Student: The target is acylphosphatase from Actinomycetota: MENNSQDTALIRRRLLISGRVQGVWFRDSCSAQARENGVFGWVRNTPNGAVEAVFEGAPEDVERLIEWSKSGPTHAVVESVEVEIEEHEGLSEFWIK

The starting minibinder is: KVVYRNPGARALTKEELIQKFLEATAEMFAIRGPGASDEELEKLIEAAKEEFKDLLKQLRAVQ

Backbone model:
């Protein structure tokens, strides 16, 4: 029997995080959270004041990070989080772009 | 596509933006600064510079 637990459903989500989310160490905090949870991807500031991120990993790990993103670091004020499903690409790092 | 919204969020004044930036940055330096190597401190300072650039963009955008 083939063991499918390794193709396990590693997922990829793209987030657009809107609100007062720049200038409050969101990217740094997000990176630390991702590494603590074994999530790969990246995070960046957009020119229009949002934070954009891509999370890849086990569904439960990615979901925890999405939940964290709804509040962000202490001084962020998150107004919305848009989440889009994407096909997993096999990222193996997390970086700030 | 799923959207989560926070209906209580409000826009901040310039003063509030500056205050939040200072508080966040002070917390980060208080946590990471003591005992930091020179290299670690340089990285922390560079990160703070990027956050400050972000603050300036936000201040220019406030109505």
């Amino acid at each position: 029997m083939e063991n499918n637990s390794q193709d396990t459903a590693l997922i990829r989500r793209r987030l657009l995080i809107s609100g007062r989310v720049q200038g409050v160490w969101f990217r740094d905090s997000c990176s630390a959270q991702a590494r603590e949870n074994g999530v790969f991807g990246w995070v960046r500031n957009t020119p229009n004041g949002a934070v954009e991120a891509v999370f890849e990993g086990a569904p439960e790990d990615v979901e925890r990070l999405i939940e964290w993103s709804k509040s962000g670091p202490t001084h962020a004020v998150v107004e919305s989080v848009e989440v889009e499903i994407e096909e997993h690409e096999g990222l193996s790092e997390f970086w700030i772009k | 596509k799923v959207v989560y919204r926070n209906p209580g969020a409000r826009a901040l004044t310039k003063e509030e933006l500056i205050q939040k930036f200072l508080e966040a940055t002070a917390e980060m330096f208080a946590i990471r600064g003591p005992g930091a190597s020179d290299e670690e401190l340089e990285k922390l300072i560079e990160a703070a510079k990027e956050e400050f650039k972000d603050l300036l963009k936000q201040l220019r955008a406030v109505q």

All structures and outcomes here are computed predictions, not laboratory measurements.

The first mutant is A24→E, in the binder's first helix, where alanine touches target V24 and H75. Is it a predicted gain in affinity?

Tutor: No, predicted affinity falls. Glutamate hydrogen-bonds to H75 and meets target W25, but leaves V24, and binder E27 loses its own bond to H75. The spot probably suits a small side chain, so the starting design remains the template.

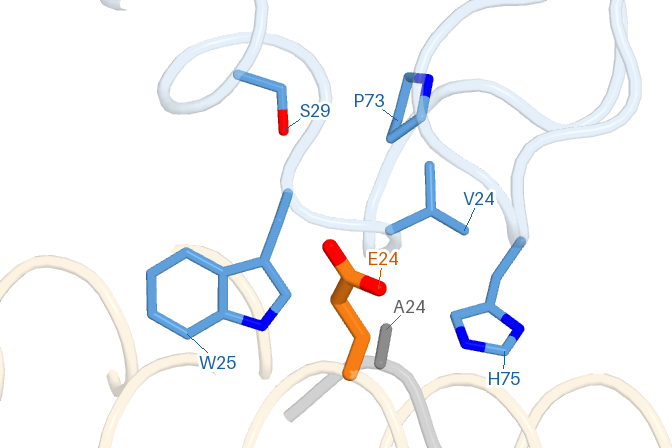
A24→E near target V24, W25 and H75, with the old side chain gray, the new one orange and target residues blue. Throughout, dashed lines are the polar contacts of just the one model drawn; some don't hold up in repeat predictions, and the text doesn't count them.

Student: Y4→W changes the binder's strand, where tyrosine lies against target K70, V81 and V83. Is the predicted effect enhancing, neutral or detrimental?

Tutor: Enhancing, and this mutant becomes the template. Tryptophan keeps K70, V81 and the backbone bond to V81, while trading V83 for S80. Elsewhere, binder K20 reaches target V77 and binder K1 packs less against target E82. The broader ring may cover this surface better.

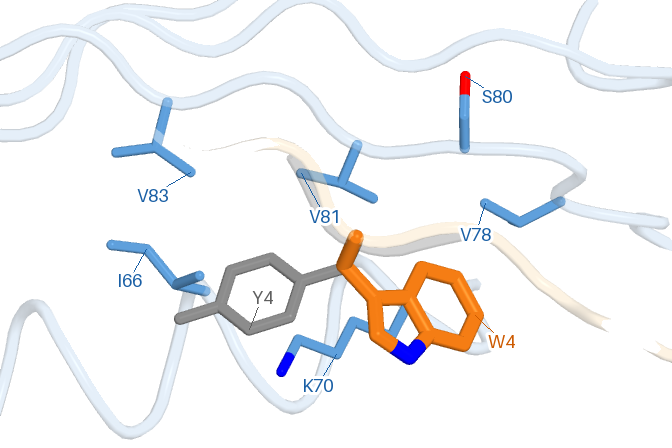
Y4→W beside target K70, S80, V81 and V83.

Student: In the binder's second helix, E51 hydrogen-bonds to the backbone of target G23, V24 and W25 and forms a salt bridge with target R27. Does the model make E51→N a stronger binder, a weaker one, or no different?

Tutor: A much weaker one. Asparagine retains only a contact with G23. Binder T25 also lets go of W25, and binder A24 of V24. Shorter and uncharged, asparagine apparently cannot replace a carboxylate that holds both the loop backbone and the arginine.

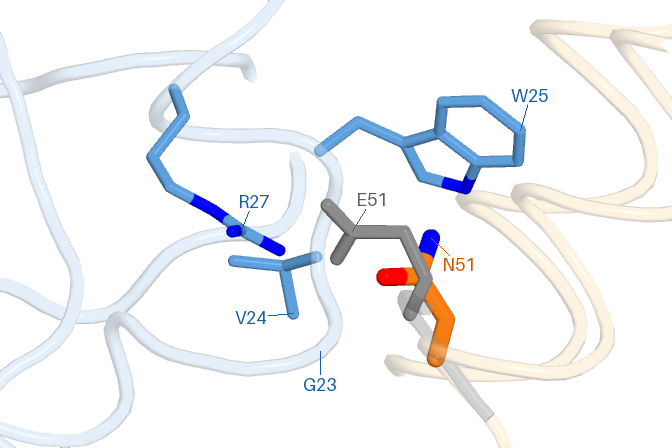
E51→N beside target G23, V24, W25 and R27.

Student: Binder E27, in the first helix, hydrogen-bonds to target H75. Is E27→A expected to raise affinity?

Tutor: No, it is expected to reduce it. Alanine makes no lasting contact with the target. Although binder K1 settles against target E82 again, the missing histidine bond probably matters more.

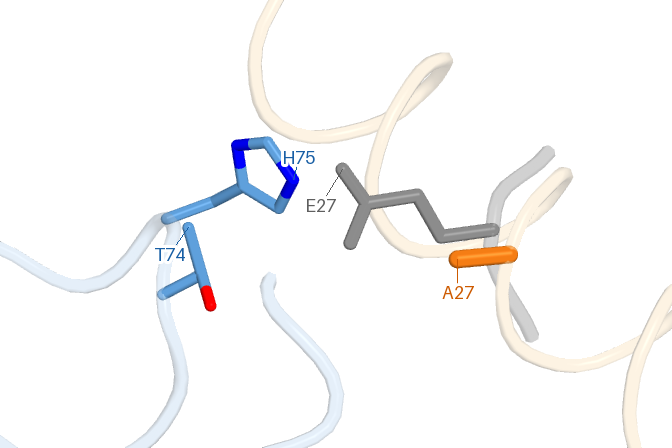
E27→A near target T74 and H75.

Student: Next door, binder M28 rests against target W25. How would you classify the predicted effect of M28→L?

Tutor: Detrimental. Leucine still touches W25, so the contacts alone don't explain it. Flexible methionine may fit the ring better than a branched side chain does.

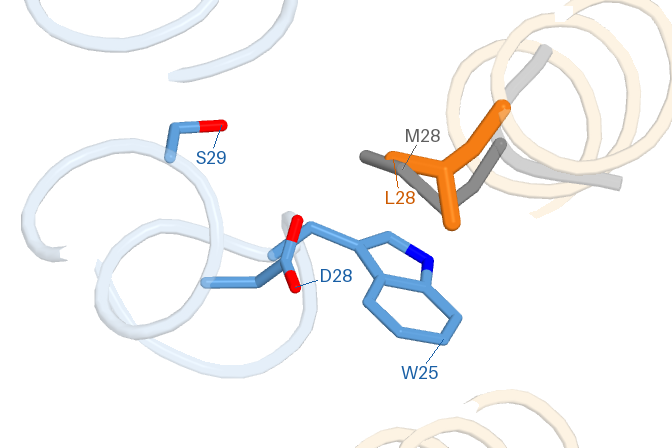
M28→L near target W25, D28 and S29.

Student: F21, also in the binder's first helix, only grazes target G23. Where does F21→W fall in the predictions: stronger, weaker or unchanged?

Tutor: Weaker. Tryptophan makes fuller contact with G23, yet that brings no benefit. Perhaps the larger ring is awkward to accommodate so close to the target loop.

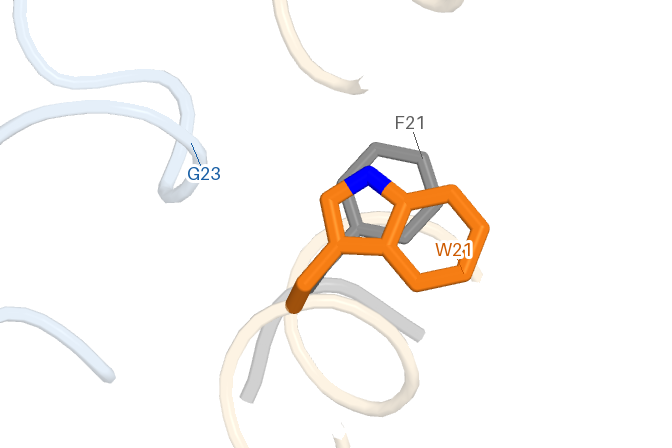
F21→W beside target G23.

Student: At the binder's N-terminus, K1 forms salt bridges with target E82 and E84. Does K1→W improve modelled affinity?

Tutor: No, it drops sharply. Tryptophan lies against E84, but the salt bridges are gone. This acidic stretch seems to need a positive charge more than a large nonpolar surface.

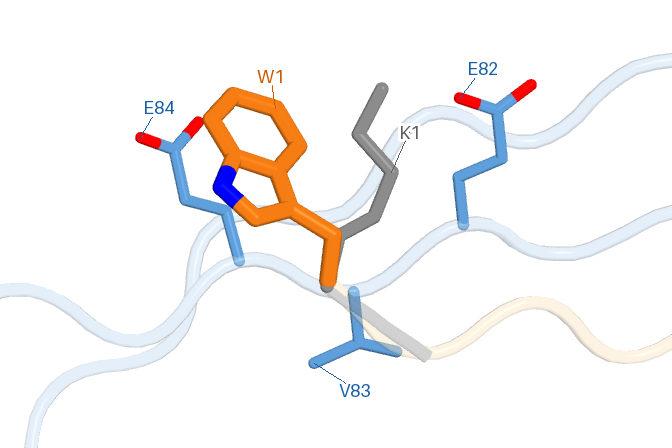
K1→W beside target E82, V83 and E84.

Student: Back to binder A24, which sits against target V24 and H75. Is A24→P predicted to help, hurt or do nothing?

Tutor: To hurt, severely. Like glutamate, proline touches W25 and H75 but leaves V24. Along the helix, binder L17 loses target R20, binder K20 loses V77, and binder E23 loses a hydrogen bond to H75. Proline lacks the backbone NH a helix needs, so it probably disturbs the seating of this whole segment.

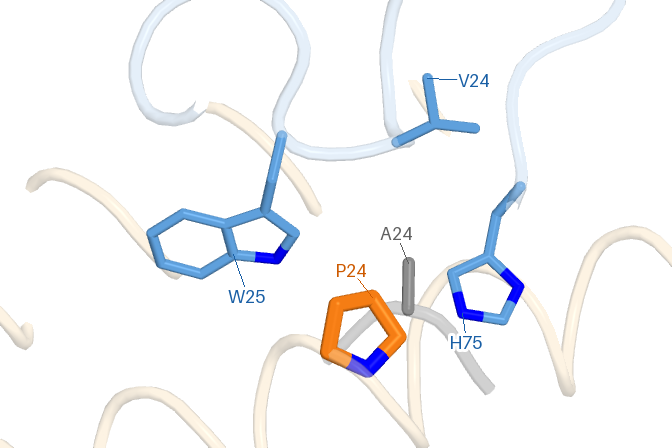
A24→P beside target V24, W25 and H75.

Student: A48, in the binder's second helix, touches target W25. Which bin does the model give A48→M: stronger, weaker or no change?

Tutor: Weaker. Methionine touches the same tryptophan and finds no new partner. The contacts give no clear cause, though alanine may already fill the available room.

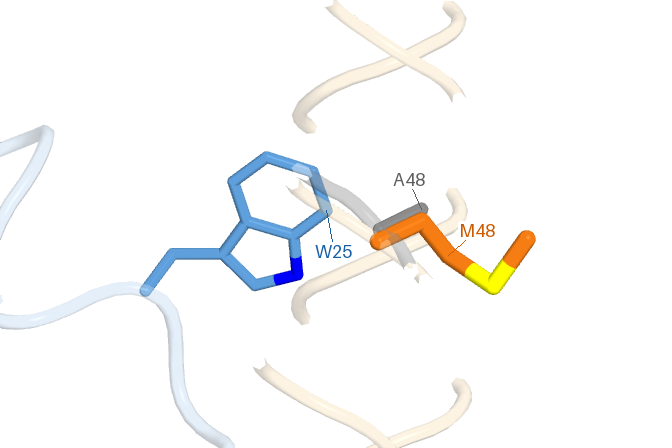
A48→M beside target W25.

Student: L17, in the binder's first helix, leans on target R20. Is L17→M a gain-of-affinity swap in the model?

Tutor: Yes, predicted affinity improves, and M17 joins W4 in the template. The partner is still R20, so the reason is uncertain. An unbranched side chain might lie more comfortably along the arginine's hydrocarbon stretch.

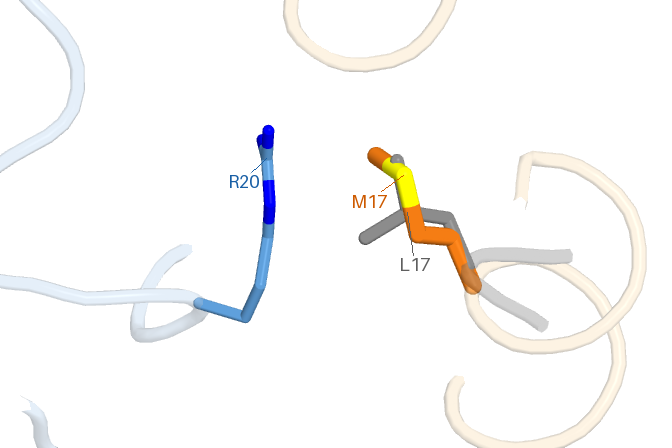
L17→M beside target R20.

Student: On this template, binder A24 still contacts target V24 and H75. What is the predicted effect of A24→P now?

Tutor: Strongly detrimental again. Proline once more exchanges V24 for W25, and this time binder E27 loses its bond to H75. The side effects differ, but both cases are consistent with a distorted helix.

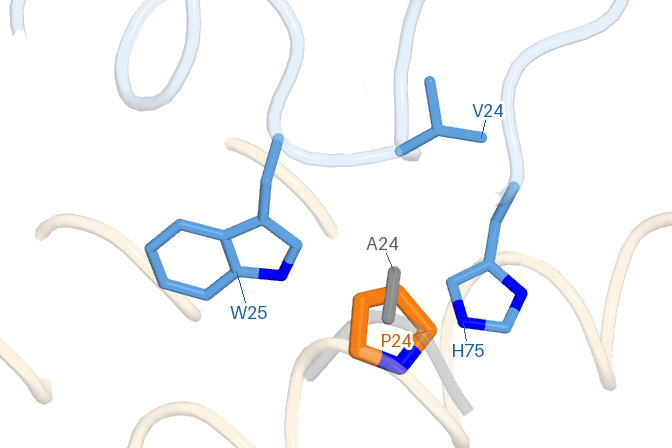
A24→P on the M17 template, beside target V24, W25 and H75.

Student: L44, in the binder's second helix, is another neighbor of target W25. Should we expect stronger, weaker or equal binding from L44→Q?

Tutor: Weaker binding is expected. Glutamine scarcely reaches the ring. Binder F21 gains contact with target G23, and binder Q58 bonds to the backbone of target G49, but these apparently don't make up for lost hydrophobic cover on W25.

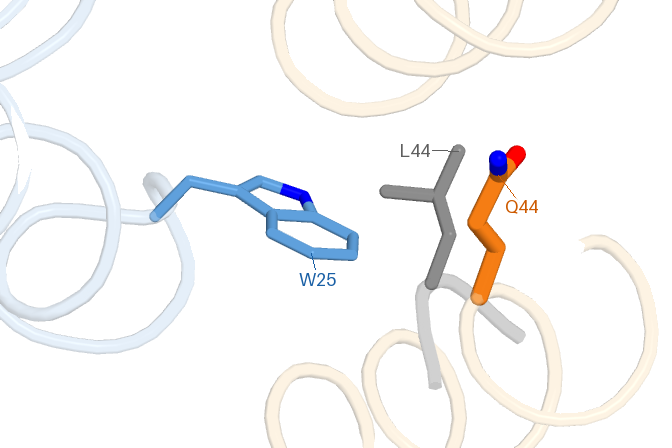
L44→Q beside target W25.

Student: Near the binder's C-terminus, V62 just brushes target R20. Does V62→Y increase computed affinity?

Tutor: No, computed affinity is about the same, and the template keeps valine. Tyrosine does lie against R20, but a contact from this possibly mobile tail seems to add little.

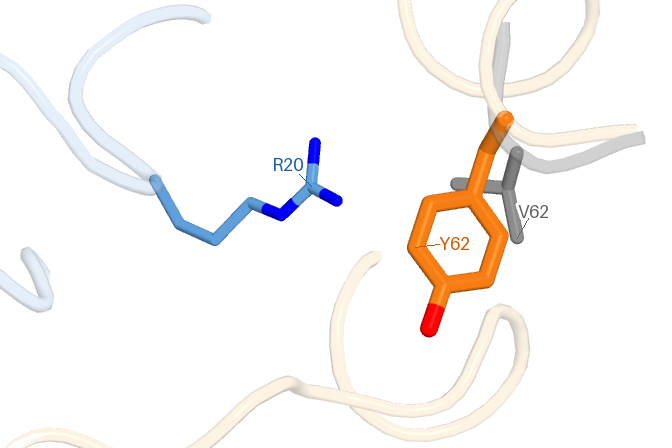
V62→Y beside target R20.

Student: The binder's own K20, in its first helix, contacts target H75 and V77. Is K20→R enhancing, neutral or detrimental in the predictions?

Tutor: Enhancing, so it enters the template. Arginine gives up V77 but stays against H75 and adds a hydrogen bond to its backbone. The charge is unchanged, which suggests that the guanidinium group's reach and bonding geometry make the difference.

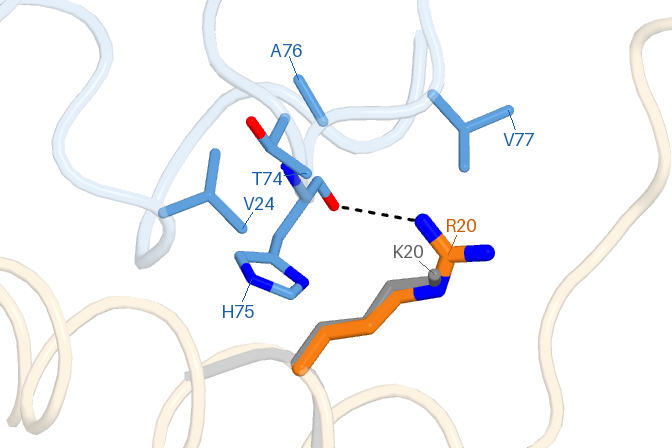
K20→R near target H75, A76 and V77.

Student: D54, in the binder's second helix, forms a salt bridge with target R27 and a hydrogen bond with target N45. How does the model sort D54→E?

Tutor: As a weaker binder. Glutamate loses both interactions and only skims target Q22, G23 and N45. The extra methylene probably carries the carboxylate out of position, so the charge alone is not enough.

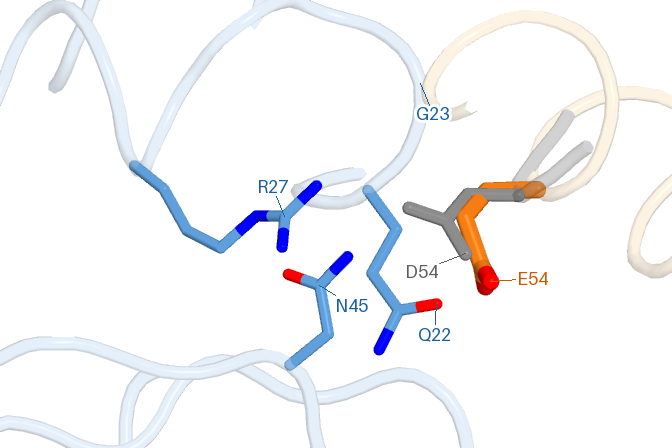
D54→E near target Q22, G23, R27 and N45.

Student: In the binder's strand, V2 pairs backbone to backbone with target V83. Is V2→I a predicted gain?

Tutor: No, predicted affinity is essentially unchanged, and valine stays. Isoleucine keeps the same bond, as expected when the backbone makes the contact and both residues suit a strand.

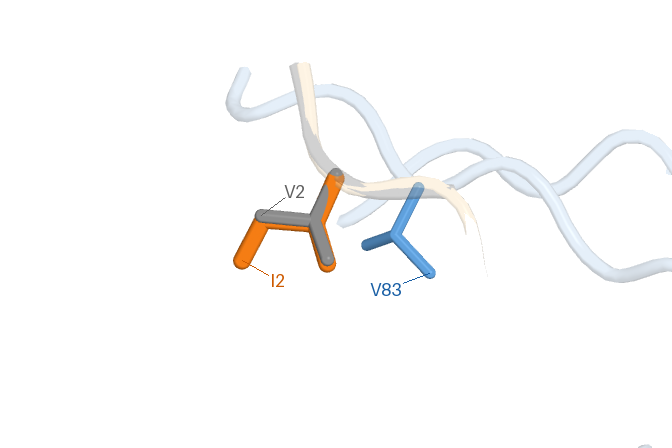
V2→I beside target V83.

Student: Which design comes out best overall?

Tutor: The template carrying Y4→W, L17→M and K20→R. It is predicted to bind far better than the starting design, with a confidently modelled interface: KVVWRNPGARALTKEEMIQRFLEATAEMFAIRGPGASDEELEKLIEAAKEEFKDLLKQLRAVQ

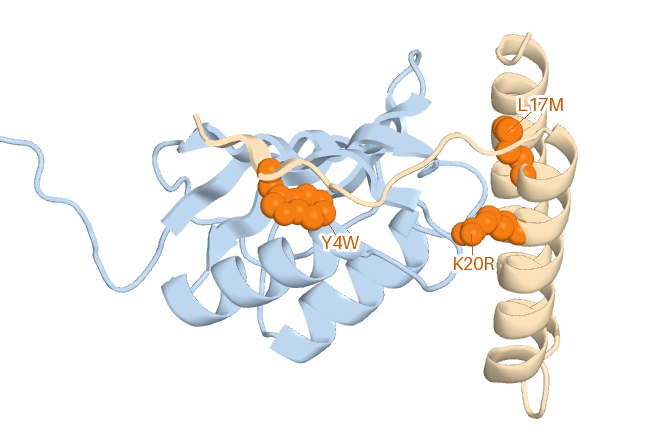
The whole final complex, with the target pale blue, the binder pale orange and side chains that differ from the start as orange spheres.

Student: What does this target want from a binder?

Tutor: The predictions favor a strand paired with the target's E79 to V83 edge through the backbones of binder V2, W4 and N6. They favor tryptophan at position 4, against target K70, S80 and V81, and a positive charge at position 1 for the nearby glutamates.

The target's G23 to W25 loop calls for glutamate at binder position 51, bonding to the loop backbone and pairing with target R27. The shorter aspartate suits position 54, between target R27 and N45. Around target W25, the favored binder lining is nonpolar and closely fitted: M28, L44 and a small A48.

Along the first helix, the model prefers methionine at 17 against target R20, with arginine at 20, alanine at 24 and glutamate at 27 gathered around target H75.

Above all, the predictions argue against proline at 24 and against exchanging the charges at 1 and 51 for neutral residues like those tried. They also disfavor extra bulk at 21, 24 and 48, a polar residue at 44, and the seemingly conservative swaps at 28 and 54.